Scientist: The target is the bacterial divalent-cation tolerance protein CutA: MDAIIQVTTTGDDRNMMEKIGRIIVEQRLASCAQISGPFKSIYWWKGNIEETEEWSCILKSTKAHYEEIQNKIKELHSYDVPEIISVEINRTLPDYEQWVREETANH

The starting nanobody, numbered sequentially along its chain, is: QVQLVESGGGLVQAGGSLRLSCAASGFTFIRRTLYWYRQAPGKEREWVAAIGWLGDSAEYADSVKGRFTISRDNAKNTVYLQMNSLKPEDTAVYYCYVKRSDDYWGQGTQVTVSA

Co-folded model of the target and the binder:
């Protein structure tokens, strides 16, 4: 059985996160997209601590869709190297899992 | 508000040099590739140079390779175009460009190279 996954991407442009989420759901690559923020991002870059404001886009899908999701995010994202990460979900409410599989199947 | 403000254009004789600057604000400068484009009178806007987010990858149009150098100063949120060995064919309005959810262009700076 193909695993349920959660994919996360982040960026400094709320409209971009919303656009990414919308396109991926419309294309049936994810069952839903959740946009949240703003939040403070703190990270090392070239020897300095950087602090920026970002938004996240969280997607629910199946493992088989990951590469297409990653490629679509890379196409739409304006960062040179964006955060795109996935976790496999080991337990799900059965009716929710069924919904995710159905909405990301061929239509 | 994304803002890109070019400066440093002017009139110069062929063989001369100019350094263009583009000051950026309203977005996370260090996460993106920055670009220079130019548009000569009666011509379409054309790509000139690009520099990646780490500052160690620069690309150039064939027409300017070896003469132009793009660089960035991330502490100042500024990208530069050092233009050497200028030719009359380099006469154009030069634009700074970055993509976020939409395309963002500066207002441009005029470079005129006299024979």
């Amino acid at each position: 059985m193909d695993a349920i996954i959660q994919v996360t991407t982040t960026g400094d442009d709320r409209n971009m996160m919303e656009k990414i989420g919308r396109i991926i759901v419309e294309q049936r690559l994810a069952s839903c997209a959740q946009i949240s923020g703003p939040f403070k991002s703190i990270y090392w870059w070239k020897g300095n601590i950087e602090e920026t404001e970002e938004w996240s886009c969280i997607l629910k899908s199946t493992k088989a869709h990951y590469e297409e999701i990653q490629n679509k995010i890379k196409e739409l994202h304006s960062y040179d190297v964006p955060e795109i990460i996935s976790v496999e979900i080991n337990r799900t409410l059965p009716d929710y899992e069924q919904w995710v599989r159905e909405e990301t199947a061929n239509h | 508000q994304v803002q890109l403000v070019e400066s440093g254009g002017g009139l110069v004789q062929a063989g001369g040099s100019l350094r263009l600057s583009c000051a950026a604000s309203g977005f996370t400068f260090i996460r993106r590739t920055l670009y220079w484009y130019r548009q000569a009178p009666g011509k379409e806007r054309e790509w000139v140079a690009a520099i990646g987010w780490l500052g160690d990858s620069a690309e150039y149009a064939d027409s300017v390779k070896g003469r132009f150098t793009i660089s960035r100063d991330n502490a100042k949120n500024t990208v530069y175009l050092q233009m050497n060995s200028l030719k009359p064919e380099d006469t154009a309005v030069y634009y700074c460009y970055v993509k976020r959810s939409d395309d963002y262009w500066g207002q441009g700076t005029q470079v005129t190279v006299s024979a």

Colleague: All structures and effects on binding here are computed, with nothing measured.

Scientist: How does predicted affinity change with I30->H in the binder's CDR1?

Colleague: It rises, so the edit is kept. Isoleucine rests against the target's W45 and E50. Histidine preserves those contacts and adds packing and a hydrogen bond with target Y43. A polar ring probably suits this partly aromatic, partly polar patch.

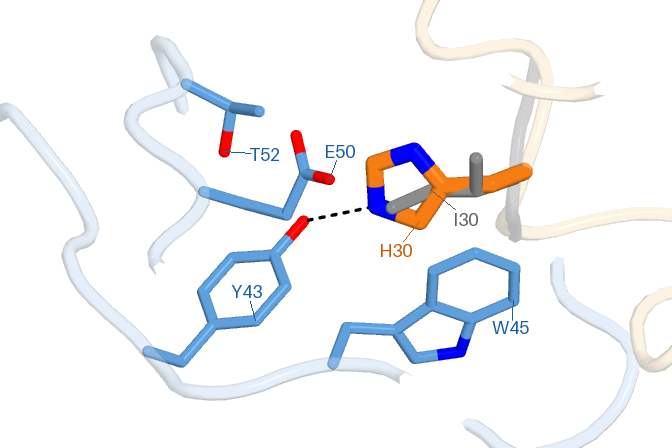
I30->H beside target Y43, W45 and E50, with the old side chain gray, the new one orange and target residues blue. The close-ups each come from a single predicted structure, whose polar contacts are dashed; some don't hold up in repeat predictions, and the text doesn't count them.

Scientist: Which way does binding move with R31->S and T33->I in CDR1, plus K99->Q in CDR3?

Colleague: Sharply downward, in the prediction. Binder R31 normally forms a salt bridge with target E54 and lies against Y79, T33 hydrogen-bonds to target D80, and K99 only grazes target S78. The variant has no reliable placement, but losing arginine's charge and threonine's hydroxyl plausibly hurts.

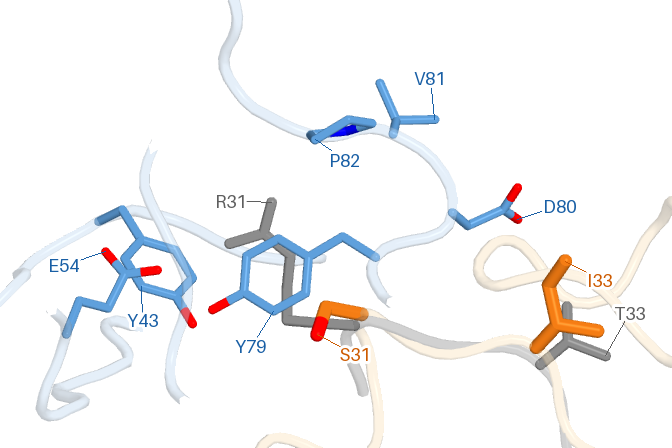
R31->S and T33->I near target E54, Y79 and D80.

Scientist: What happens with H30->R, plus W53->Q in CDR2?

Colleague: Predicted binding drops steeply. The edits remove the ring that meets target Y43, W45 and E50 and the one covering target D80 and V81. Flexible side chains may fit these surfaces poorly, though the new contacts are uncertain.

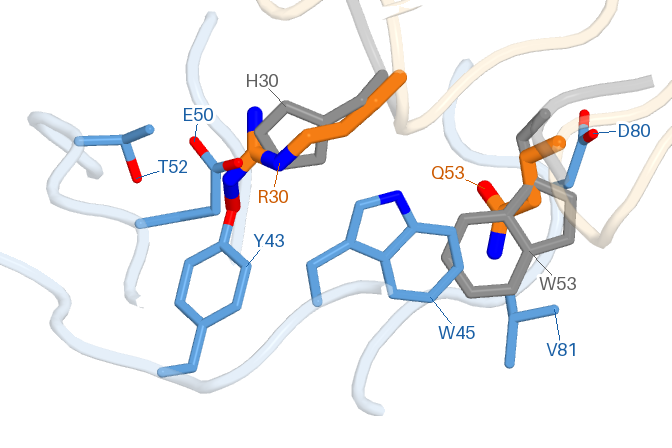
H30->R and W53->Q near target Y43, W45, D80 and V81.

Scientist: How does affinity respond to T28->G and R32->K in CDR1, with R100->K in CDR3?

Colleague: Predicted affinity falls a long way. All three original residues engage target D12, the arginines through salt bridges, and R100 also pairs with target D13. Lysine keeps the charge but lacks arginine's broad hydrogen-bonding group. Without a dependable structure, the cause stays open.

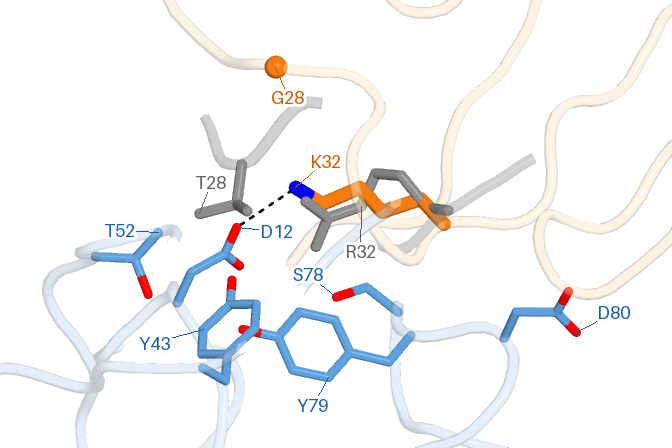
R32->K and T28->G near target D12, S78 and Y79.

Scientist: In which direction do G52->N and W53->Y, both in CDR2, take binding?

Colleague: Upward, by prediction, and both join H30 in the best design so far. Position 52 only brushes target D80 either way. Tyrosine retains the packing on target D80 and V81 and the backbone hydrogen bond to D80, and also meets target W45. That aromatic contact may help, though neither edit is tested alone.

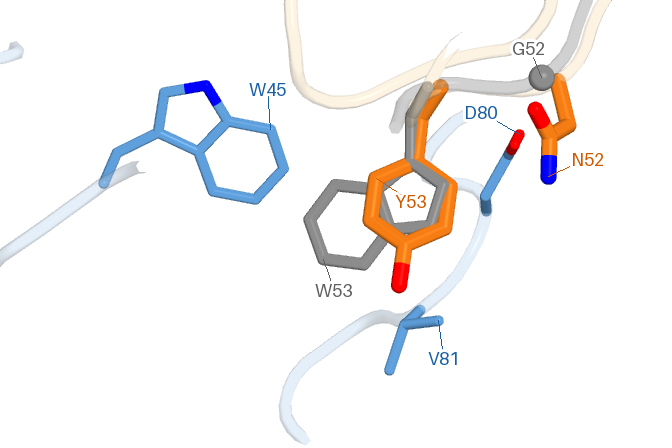
W53->Y and G52->N near target W45, D80 and V81.

Scientist: What becomes of binding with R31->S and, in CDR3, S101->H?

Colleague: It is expected to go far down, and the variant cannot be placed with confidence. Serine cannot replace R31's salt bridge to target E54. Binder S101 hydrogen-bonds to target D13 and nestles against N15 and M16, where histidine may be too bulky.

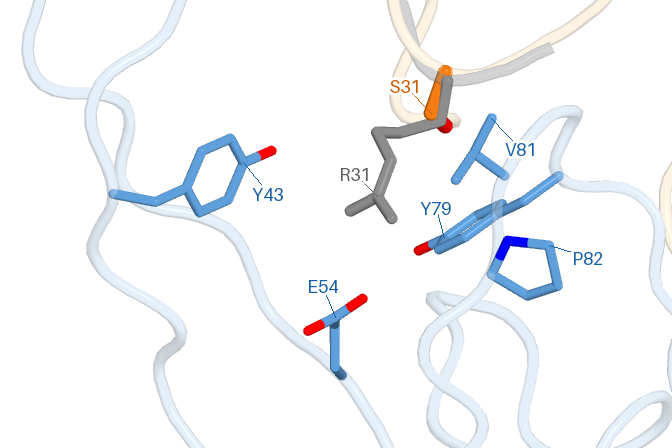
R31->S, overlaid on the earlier design's pose, near target E54, Y79 and V81.

Scientist: What do Y53->R and L54->R in CDR2 do to affinity?

Colleague: Predicted affinity falls. Both arginines still touch target W45, and the backbone bonds to target D80 and K46 survive. However, target V81 loses its packing with binder position 53 and its hydrogen bond from binder R31. A ring seems to cover this valine better.

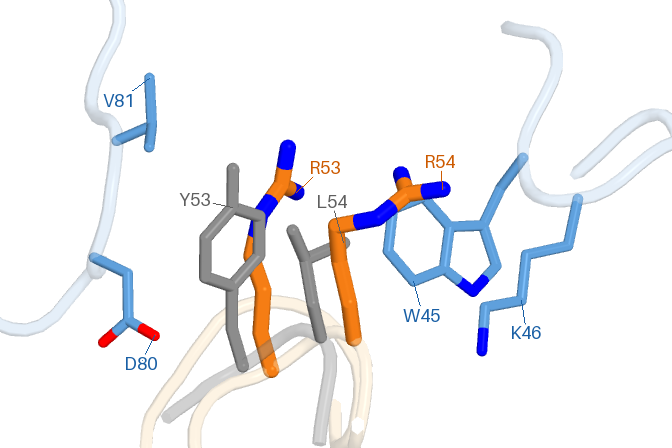
Y53->R and L54->R near target W45, K46, D80 and V81.

Scientist: Which way does binding go with N52->G, Y53->F and S101->G?

Colleague: Steeply downward, as modelled. Phenylalanine makes the same contacts as tyrosine, and position 52 stays marginal. Glycine at 101, though, loses the hydrogen bonds to target D13 and the close fit against N15 and M16. That makes it the likeliest cause, although the trial doesn't isolate it.

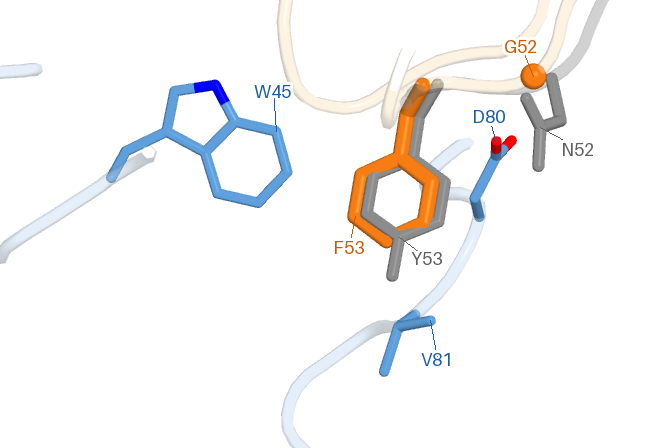
Y53->F and N52->G near target W45, D80 and V81.

Scientist: What happens with R31->G, Y53->R and, in CDR3, D102->Y?

Colleague: Binding is predicted to weaken greatly, with no trustworthy structure to inspect. Binder D102 has no stable contact to lose, so suspicion falls on removing R31's side chain from target E54 and Y79, and Y53's ring from target V81.

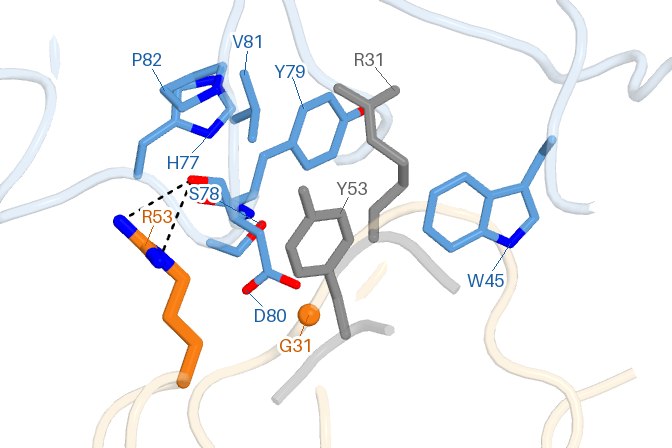
R31->G and Y53->R near target W45, Y79, D80 and V81.

Scientist: How does affinity change with H30->P and R100->Y?

Colleague: Predicted affinity declines. Proline keeps contact with target W45 but gives up Y43 and E50, while tyrosine forfeits the salt bridges to target D12 and D13. Binder R31 also loses target E54, and binder L54 loses W45. New contacts from binder K99 to target E75, L76 and S78 apparently don't compensate.

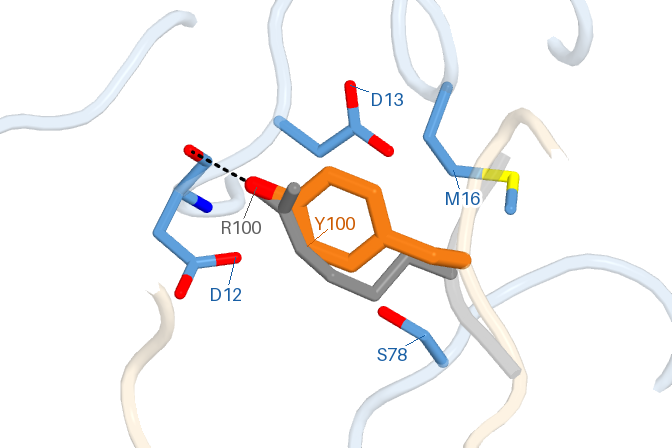
R100->Y near target D12, D13, M16 and S78.

Scientist: Where does binding head with T33->S in CDR1, plus R100->G and Y104->W in CDR3?

Colleague: Upward, in the prediction, and all three are carried forward. Serine preserves the hydrogen bonds to target D80. Glycine gives up arginine's salt bridges, but W104 rests on target D13, whereas tyrosine had no lasting contact. Binder K99 also reaches target S78 and the backbones of E75 and H77. Glycine may let the loop settle differently, but the credit can't be divided.

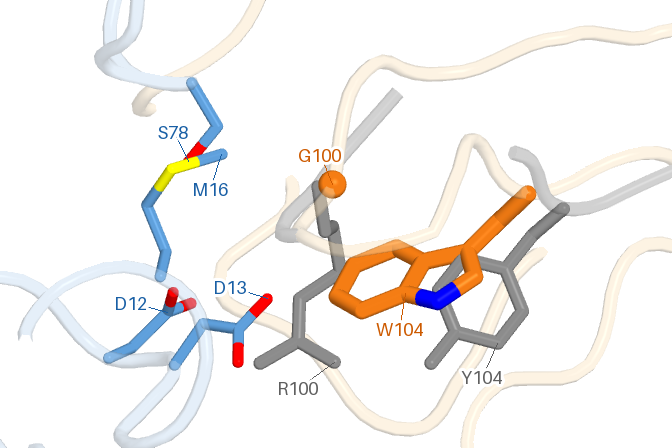
R100->G and Y104->W near target D12, D13, M16 and S78.

Scientist: What happens on reversing just one of those, with S33->T?

Colleague: Predicted binding stays about level, so S33 remains. Both residues bond to target D80 through backbone and side chain, suggesting that threonine's extra methyl matters little.

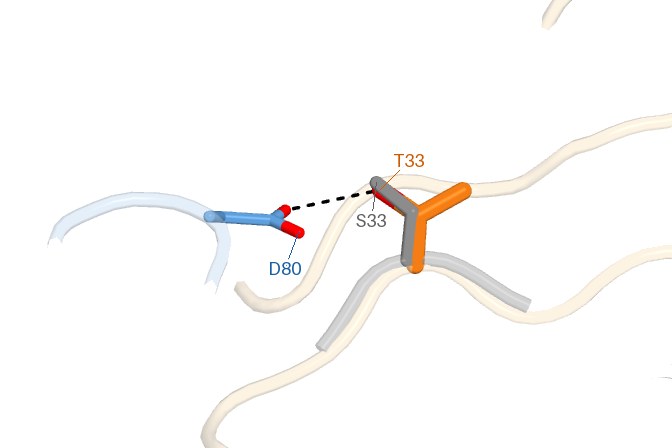
S33->T beside target D80.

Scientist: How does L54->W affect affinity?

Colleague: Predicted affinity holds steady, and leucine stays. Tryptophan keeps the contact with target W45 and the backbone bond to K46, and adds packing on K46. Binder T28 also regains packing on target D12. The added contacts bring no clear benefit.

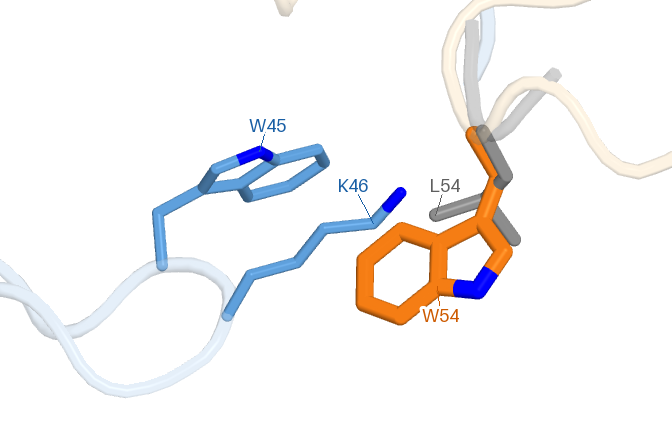
L54->W beside target W45 and K46.

Scientist: In which direction does G100->Y move binding?

Colleague: Downward: modelled binding deteriorates. Glycine only skims target D13, M16 and S78, while tyrosine leans on D13, so contacts alone don't explain the loss. The loop may benefit from glycine's small size or backbone freedom.

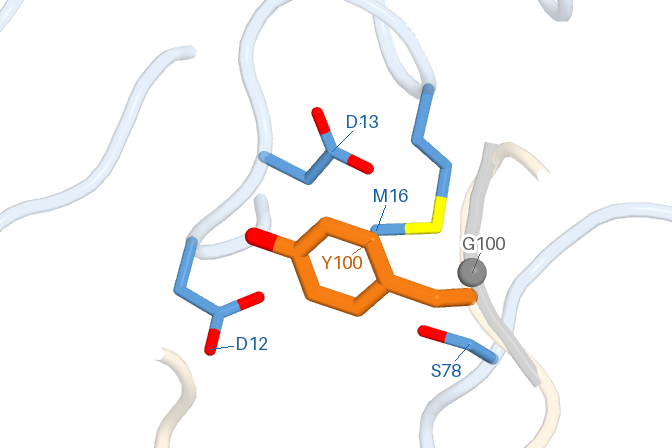
G100->Y near target D12, D13, M16 and S78.

Scientist: What happens to binding with G100->L and S101->D?

Colleague: It is expected to go down. Leucine hardly meets the target. Aspartate gains a salt bridge to target K19 but loses serine's contacts with D13, N15 and M16, perhaps because D13 repels it. Binder K99 also lets go of target E75, H77 and S78.

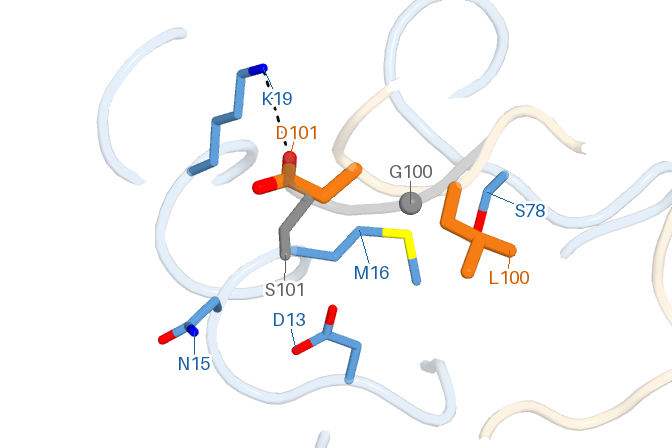
S101->D and G100->L near target D13, N15, M16 and K19.

Scientist: How does affinity respond to S33->N, L54->F and S101->A?

Colleague: Predicted affinity falls sharply. Asparagine still touches target D80 and alanine still touches target N15 and M16, but their positions lose the hydrogen bonds to D80 and D13 respectively. Phenylalanine makes the same contacts as the tolerated tryptophan, so the missing serine hydroxyls are the likelier explanation.

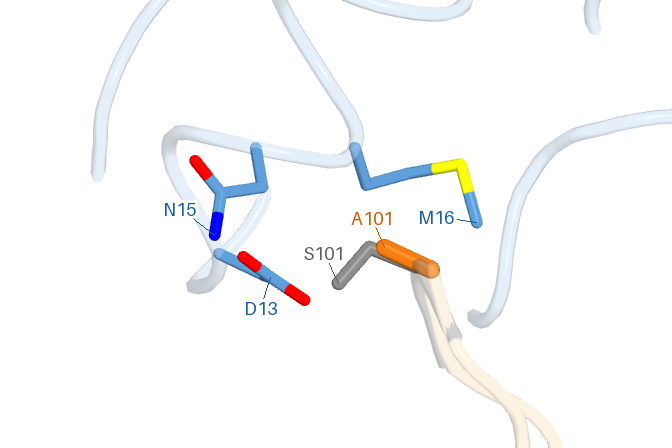
S101->A near target D13, N15 and M16.

Scientist: Which design is best overall?

Colleague: The one carrying I30->H, T33->S, G52->N, W53->Y, R100->G and Y104->W. It is predicted to bind far better than the start, with a confidently modelled interface: QVQLVESGGGLVQAGGSLRLSCAASGFTFHRRSLYWYRQAPGKEREWVAAINYLGDSAEYADSVKGRFTISRDNAKNTVYLQMNSLKPEDTAVYYCYVKGSDDWWGQGTQVTVSA

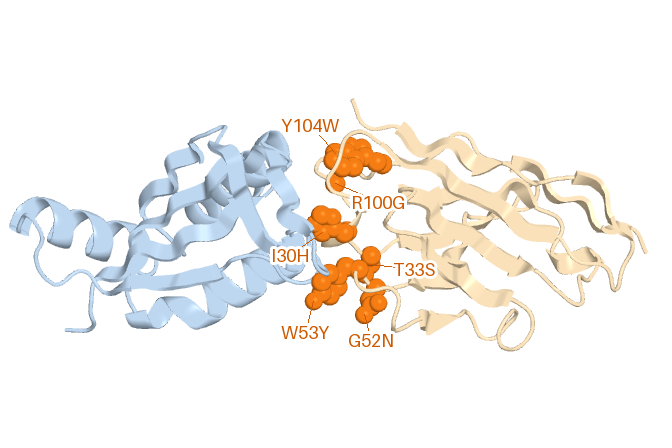
The final complex, with the target pale blue, the binder pale orange and side chains that differ from the start as orange spheres.

Scientist: So what does this target want from a binder?

Colleague: The predictions favor polar partners for its acidic residues. In CDR1, that means T28 and R32 at target D12, R31 at target E54, and serine or threonine at 33 for target D80. They also favor rings around target W45, with H30 reaching target Y43 and Y53 covering target V81. Leucine and tryptophan serve about equally at 54. In CDR3, the favored combination is glycine at 100, S101 and W104 at target D13, and K99 bonding to the target backbone.

They argue against tyrosine at 100, paired arginines at 53 and 54, and replacing R31 or S101, although those last two are only ever changed alongside other residues. Extra bulk or a new salt bridge alone is no assurance of better predicted binding.